The target is a polygalacturonase inhibitor-like protein from the clover Trifolium medium, possibly just one domain of it. The site is mostly loop, mixing hydrophobic and charged side chains near the start of the chain, and the binder is an antibody Fv. All structures and outcomes here come from computation, not experiment.

Target: MLAFDMGRLEFSKTLKHLDVSHNRVYGKLPEGVTNLEWLDVSYNRLCGEIPKGGIVQAMGRKSYSHNKCLCGSPLPSCKKYM

Starting binder: VH: EVQLVESGGGLVQPGGSLRLSCSASGFTFSDNYMHWVRQVPGKGLVWISFTDPGGDLMAYADSVRGRFIISRDNAKNTLYLEMNNLRGEDTAVYYCARGRFPTYDWGQGTLVTVSS VL: DIQLTQSPDSLAVSLGERATINCKSSQSLYDIFYDKNLLNWYQQRPGQPPRLLIHWASTRASGVPDRFSGSGFGTDFTLTITSLQAEDVAIYYCQQALTGYLTFGQGTKLEIK

A model of the two together, with the target as the first chain:
């Protein structure tokens, strides 16, 4: 199980399907994930607002579940406890 | 036995480019995270990049982001580092390292000298 | 980012005596899931790549003599070399393995006095 900052990753130009689920990935989802065709980041330590656009909204809640503090559609809003 | 052999180092002028290779043997290369770490002569070790087993995810230290490109060819058991727009501060011995949590295996290093 | 600070920067020790090198981390390296600390120690002789001595803070790597030992917890770690031999002249580095962004201490130069 690896720990790295998701926001510091770069993706191969041809990458369309990304599964990094069940790791120790932390940080924020980068805007570049909106260019993927499929994504699963569940069971990690990610935090922050999920980027808008692309397939991000079409992915089910399960793809983002079980993280530290991810928020925004398809998960509950980031402002819930302000 | 695990072996990592770096090659491709040499003397290059500032602004120039160079491509390093690291040949791997003694383990299933395609199952491992691979890293580049450098060491300025007389100084400490500094991590610069990694890529995942598939070669799809890459991370870079801020000092090399946008100038260096890590890649791998799993059919050839080889890791690469393409270095562009080289600067004097890039002068270092470059080590290839295999990630084997919680430890790492290291190559012998290859020297890159950036000098006018 | 995790910072590692070693002390001393250099030391000179007589053959057969004990050398002690300290490493302090800016963040705890303790992993509750493994119940262990993710801290490695390396030896680097001139012109050679780093050689792993210790992992998990206290576990000797294969082929490393018993005179090398590691200890510590959380943020404070120690490498101890007993019965110092001439071949032990090297620079010693601590390294955190908590994240995939390999962070090293600045190194400690060990010499024979």
């Amino acid at each position: 199980m690896l720990a790295f900052d998701m926001g510091r990753l770069e993706f191969s130009k041809t990458l369309k399907h990304l599964d990094v689920s069940h790791n120790r990935v932390y940080g924020k989802l980068p805007e570049g994930v909106t260019n993927l065709e499929w994504l699963d980041v569940s069971y990690n330590r990610l935090c922050g607002e999920i980027p808008k656009g692309g397939i991000v909204q079409a992915m089910g809640r399960k793809s983002y579940s079980h993280n530290k503090c991810l928020c925004g559609s398809p998960l509950p809003s980031c402002k819930k406890y302000m | 036995e695990v072996q990592l052999v770096e090659s491709g180092g040499g003397l290059v002028q500032p602004g120039g480019s160079l491509r390093l290779s690291c040949s791997a043997s003694g383990f299933t290369f395609s199952d491992n995270y691979m890293h580049w770490v450098r060491q300025v002569p007389g100084k400490g070790l500094v991590w610069i990049s990694f890529t995942d087993p598939g070669g799809d995810l890459m991370a870079y230290a801020d000092s090399v982001r946008g100038r260096f490109i890590i890649s791998r060819d799993n059919a050839k058991n080889t890791l690469y580092l393409e270095m562009n727009n080289l600067r004097g501060e890039d002068t270092a011995v470059y080590y290839c390292a295999r990630g084997r949590f919680p430890t790492y295996d290291w190559g012998q290093g290859t020297l890159v000298t950036v000098s006018s | 980012d995790i910072q590692l600070t070693q002390s001393p920067d250099s030391l000179a020790v007589s053959l057969g005596e004990r050398a002690t090198i300290n490493c302090k981390s800016s963040q705890s390296l303790y992993d509750i899931f493994y119940d262990k600390n993710l801290l490695n120690w390396y030896q680097q002789r001139p012109g050679q790549p780093p050689r792993l001595l210790i992992h998990w803070a206290s576990t000797r790597a294969s082929g490393v003599p018993d005179r090398f030992s590691g200890s510590g917890f959380g943020t404070d770690f120690t490498l101890t070399i007993t019965s110092l031999q001439a071949e032990d002249v090297a620079i010693y580095y601590c390294q955190q393995a908590l994240t995939g962004y390999l962070t090293f201490g600045q190194g400690t130069k060990l010499e024979i006095k």

Binder residues carry H: or L: for the heavy or light chain, and target residues have no prefix. Numbering runs sequentially along each chain. Each round modifies the working design, the best so far.

## Round 1: H:Y33R/H:F50W

H:Y33 rests against L2 and F4, and H:F50 against F4 and L9. Would H:Y33R/H:F50W be expected to raise or lower binding? Neither, most likely, so the working design stays. Tryptophan keeps the phenylalanine's partners, while arginine only grazes L2 and F4. A larger aromatic seems to suit this hydrophobic patch too.

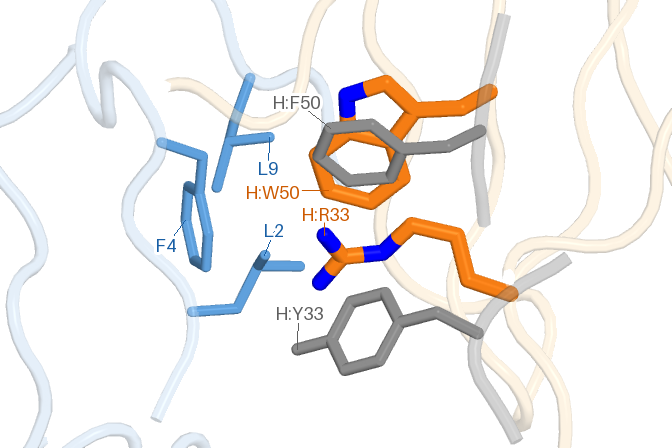
H:Y33R/H:F50W beside L2, F4 and L9, with old side chains gray, new ones orange and target residues blue. In every panel, a dashed line is a polar contact in that particular model; some don't hold up in repeat predictions, and the text doesn't count them.

## Round 2: H:A59R/L:T99I

H:A59 brushes R8 and L9, and L:T99 brushes A3 and Y26. Would H:A59R/L:T99I make the modelled complex more or less stable? Far less stable, by prediction, and the pair is dropped. No reliable binding mode emerges. Arginine might crowd or repel R8, but either swap could be responsible.

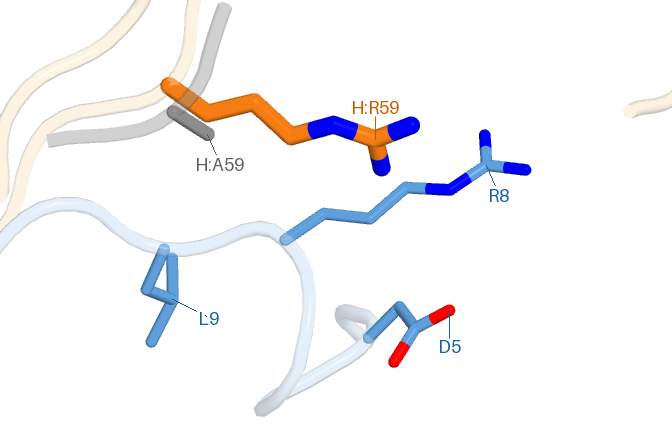
H:A59R near D5, R8 and L9.

## Round 3: H:A59Q/L:D31W

L:D31 forms a salt bridge with R24, and H:A59 lies at the edge of R8 and L9. With H:A59Q/L:D31W, is the binder expected to hold on any differently? Yes, it is predicted to lose hold, and we move on without it. The pose is again uncertain. Both losing pairs enlarge H:A59, hinting that room there is limited.

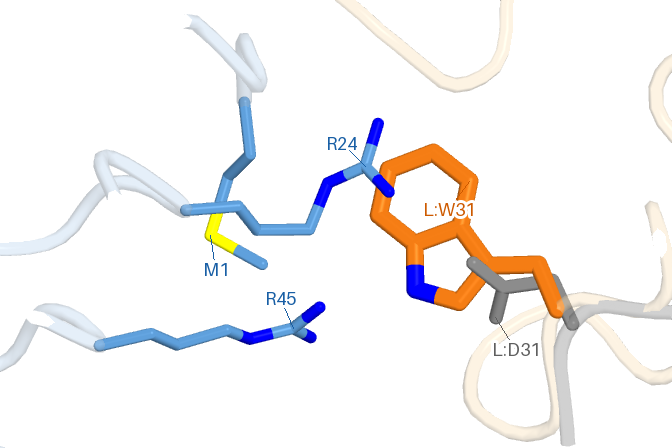
L:D31W overlaid on the earlier design's pose, with M1, R24 and R45.

## Round 4: H:G55R/L:D31N

H:G55 just reaches S12, while L:D31 pairs with R24. Is computed binding preserved, improved or reduced after H:G55R/L:D31N? Predicted binding is sharply reduced, so neither is kept. Without a dependable pose the cause is unclear, though replacing a flexible glycine with arginine could disturb its loop.

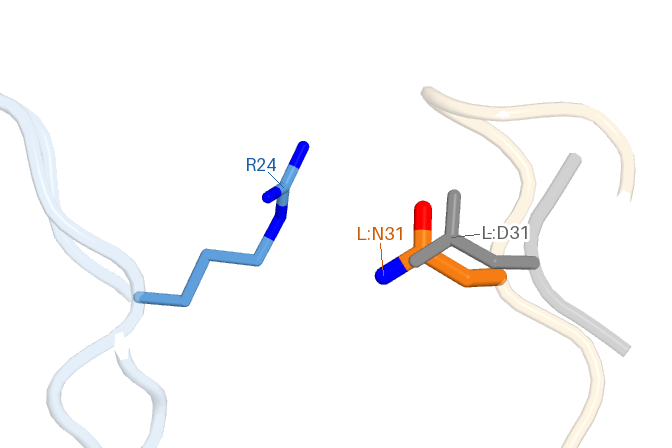
L:D31N beside R24.

## Round 5: H:D31N/L:F33E

Neither H:D31 nor L:F33 touches the target consistently. Is H:D31N/L:F33E predicted to raise or lower binding? Raise it, most likely, and both enter the working design. L:E33 forms salt bridges with R24 and R45, while H:N31 stays out of contact. An acid meeting these arginines is the plausible reason, though the swaps are not tested apart.

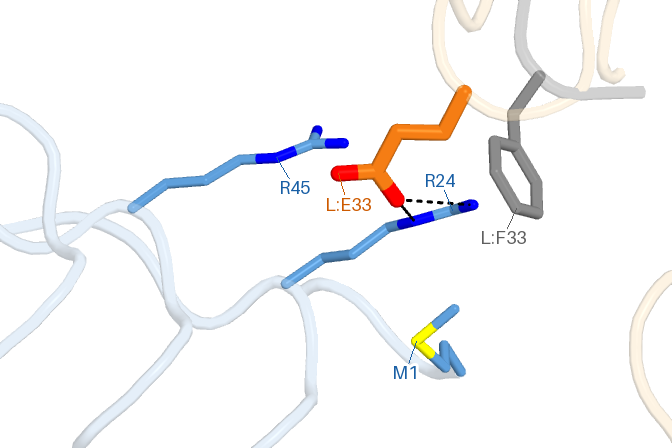
L:F33E with M1, R24 and R45.

## Round 6: H:F101Y/L:L38P

H:F101 skims M1 and R24, and L:L38 skims R24. Does H:F101Y/L:L38P change the computed stability of the complex? It is modelled as about equally stable, and the pair is left out. Tyrosine makes the same faint contacts and proline makes no lasting ones. Both positions appear peripheral.

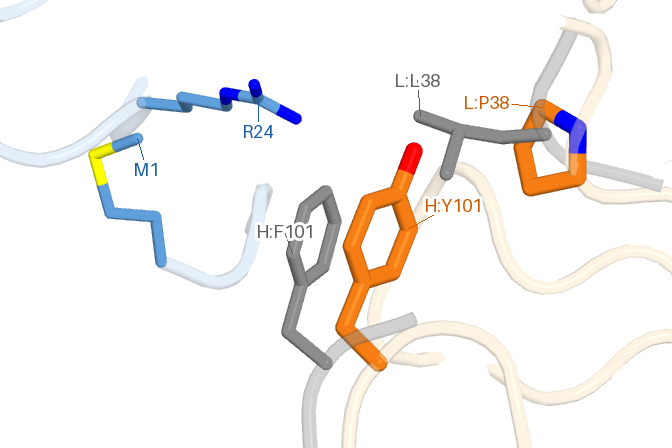
H:F101Y/L:L38P near M1 and R24.

## Round 7: H:Y33N/L:G100P

H:Y33 lies against L2 and F4, and L:G100 shares a backbone hydrogen bond with A3. Does H:Y33N/L:G100P alter the binder's modelled grip? Yes, the predicted grip is much weaker, and the pair is discarded. No convincing pose is found. Proline lacks an amide hydrogen and restricts the backbone, which could disrupt the bond to A3, though losing the tyrosine may also matter.

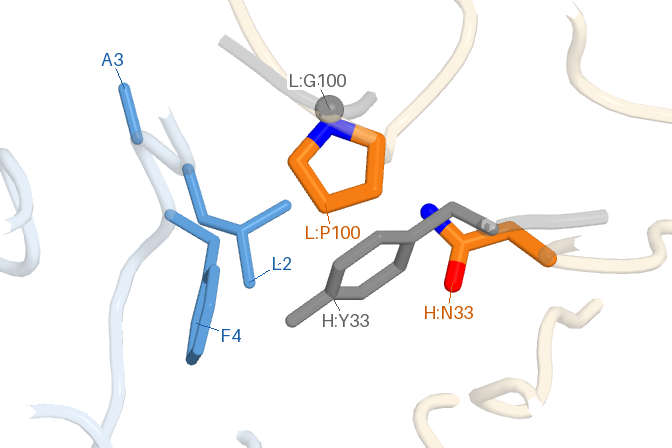
H:Y33N/L:G100P with L2, A3 and F4.

## Round 8: H:F50L/H:D56S

H:F50 covers F4 and L9, while H:D56 touches L15 and bonds to S12 backbone to backbone. Is modelled binding preserved, improved or reduced by H:F50L/H:D56S? Reduced, in the prediction, so the working design stands. Serine retains the aspartate's contacts, but leucine loses L9. Thinner hydrophobic coverage is the likelier explanation.

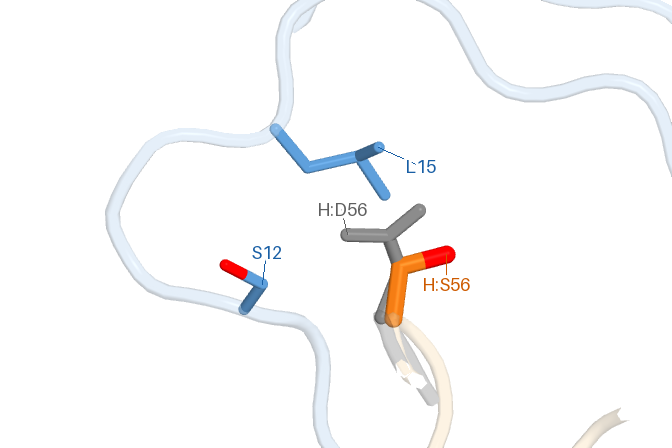
H:D56S beside S12 and L15.

## Round 9: L:E33D/L:Y34G

L:E33 pairs with R24 and R45, and L:Y34 leans on R24. Is L:E33D/L:Y34G expected to raise or lower binding? Probably neither, and it is not adopted. The shorter acid reaches only R45, and glycine hardly meets R24. The contacts don't explain why these losses cost so little.

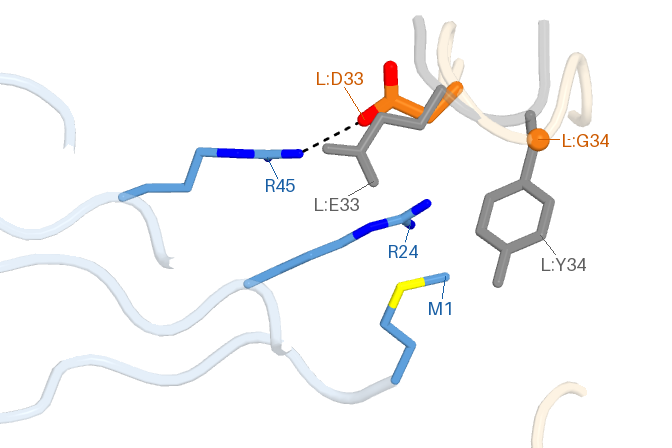
L:E33D/L:Y34G with M1, R24 and R45.

## Round 10: H:M58N/L:D31W

H:M58 makes a backbone hydrogen bond with E10, and L:D31 has its salt bridge to R24. Is the predicted complex more or less stable with H:M58N/L:D31W? Computed stability is about the same, so nothing changes. Asparagine preserves the backbone bond, H:D56 gains a hydrogen bond to S12, and tryptophan settles against M1 and R24. Packing may substitute for the salt bridge, which points toward H:A59Q as the trouble in round 3.

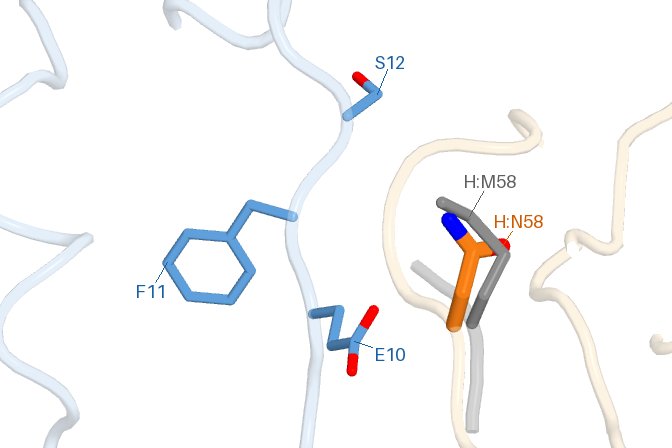
H:M58N alongside E10, F11 and S12.

## Round 11: H:Y104F/L:G100A

H:Y104 has no persistent contact, and L:G100 bonds to the backbone of A3. Does the modelled binder hold on differently with H:Y104F/L:G100A? Yes, it is predicted to hold on better, and both swaps are carried forward. Each new side chain meets L2, the bond to A3 survives, and H:F101 now rests on M1. Extra nonpolar surface around the target's N-terminus probably helps.

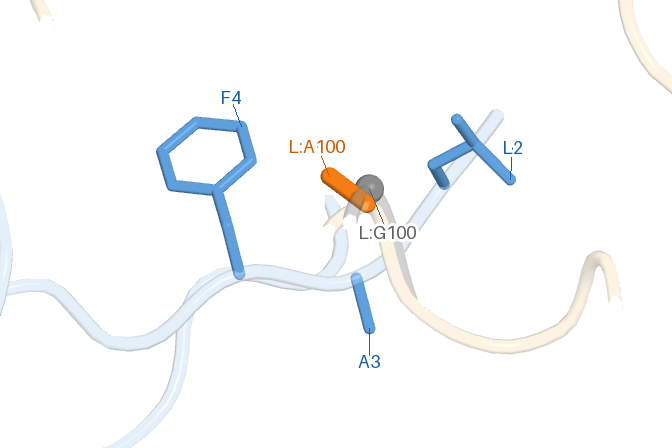
L:G100A with L2, A3 and F4.

## Round 12: L:T99V/L:Y101D

L:T99 lightly contacts L2, A3 and Y26. L:Y101 sits against F4, D5 and R8 and hydrogen-bonds to the backbone of D5. Is computed binding preserved, improved or reduced following L:T99V/L:Y101D? Predicted binding improves, and both join the working design.

Valine nestles against A3 and Y26, while aspartate gives up D5, keeps F4 and forms a salt bridge with R8. Nearby packing shifts, with H:A59 and L:A100 now meeting F4 and H:Y33 leaving it. Both the nonpolar fit and the charge pairing may contribute.

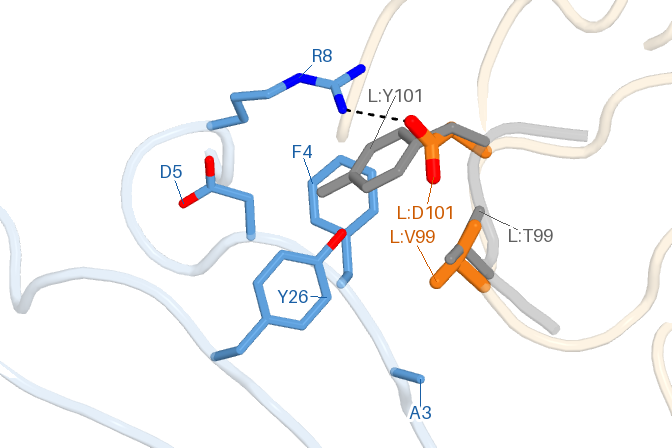
L:T99V/L:Y101D among A3, F4, D5, R8 and Y26.

## Round 13: L:E33F/L:A100G

L:E33 now pairs with R24, and L:A100 touches F4 while bonding to A3. Would reverting both, L:E33F/L:A100G, be predicted to raise or lower binding? Lower it, most likely, so glutamate and alanine remain. The salt bridge and the alanine's contact with F4 vanish, although the backbone bond holds. Either loss could account for the drop.

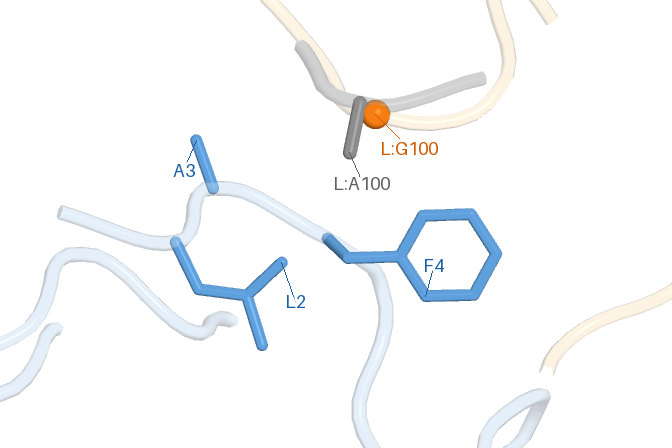
L:A100G beside L2, A3 and F4.

## Round 14: H:F50A/L:D31W

H:F50 now spans L2, F4 and L9, and L:D31 still pairs with R24. Would H:F50A/L:D31W be expected to leave the complex more or less stable? Much less stable, as modelled, and it is set aside. Alanine loses touch with the target, and H:A59 and L:D101 come away from F4. Tryptophan meets M1 and R24 as it did harmlessly in round 10, so the missing phenylalanine ring is the main suspect.

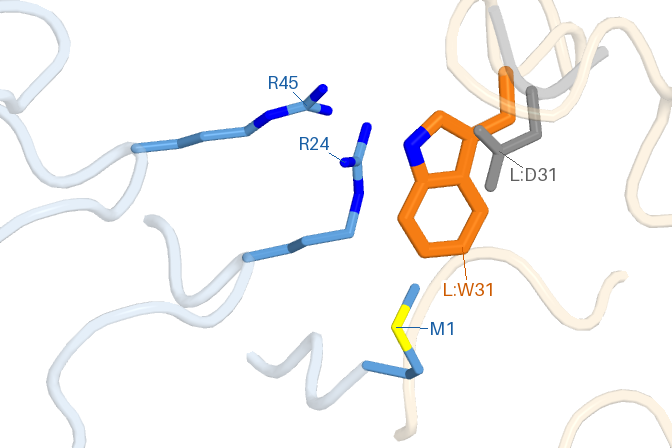
L:D31W with M1, R24 and R45.

## Round 15: L:A100G/L:D101I

L:A100 and L:D101 both touch F4, with the former bonded to A3 and the latter paired with R8. Does L:A100G/L:D101I change the binder's computed hold? Yes, the predicted hold weakens, and the working design is retained. Glycine loses F4, and L:V99 slips off Y26. Isoleucine keeps F4 but cannot pair with R8, which L:D1 picks up instead. Lost packing and lost charge may share the blame.

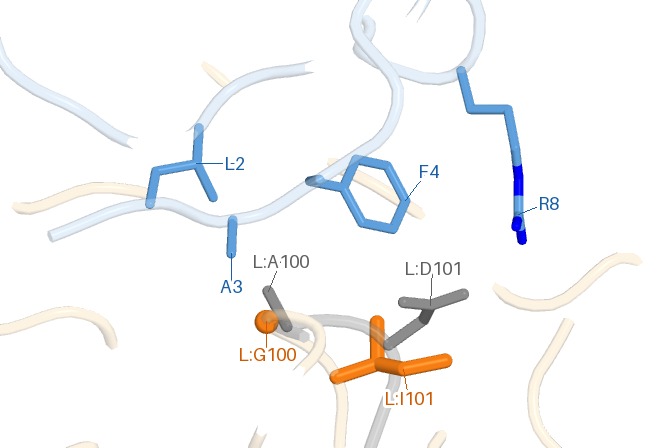
L:A100G/L:D101I with L2, A3, F4 and R8.

## What this target wants

The best design comes from round 12 and carries H:D31N/H:Y104F/L:F33E/L:T99V/L:G100A/L:Y101D. It is predicted to bind far better than the start, with a confidently modelled interface.

Final binder: VH: EVQLVESGGGLVQPGGSLRLSCSASGFTFSNNYMHWVRQVPGKGLVWISFTDPGGDLMAYADSVRGRFIISRDNAKNTLYLEMNNLRGEDTAVYYCARGRFPTFDWGQGTLVTVSS VL: DIQLTQSPDSLAVSLGERATINCKSSQSLYDIEYDKNLLNWYQQRPGQPPRLLIHWASTRASGVPDRFSGSGFGTDFTLTITSLQAEDVAIYYCQQALVADLTFGQGTKLEIK

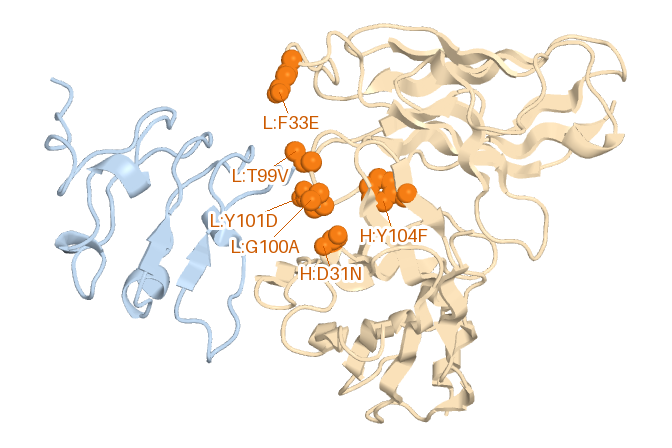
The final complex, with the target pale blue, the binder pale orange and changed side chains as orange spheres.

The predictions favor hydrophobic cover for L2, A3, F4, L9 and Y26: an aromatic at H:50, valine at L:99 and alanine at L:100. H:L57 supplies further packing against F11 and L18. They also favor acids facing the arginines, at L:33 for R24 or R45 and at L:101 for R8. L:D31 pairs with R24 too, but seems replaceable by tryptophan.

Backbone hydrogen bonds from H:56, H:58 and L:100 to S12, E10 and A3 run through the interface and survive some side-chain changes. The predictions discourage shrinking H:F50, enlarging H:A59 or H:G55, and placing proline or glycine at L:100. Since every swap came with a partner, these preferences for single positions remain inferences.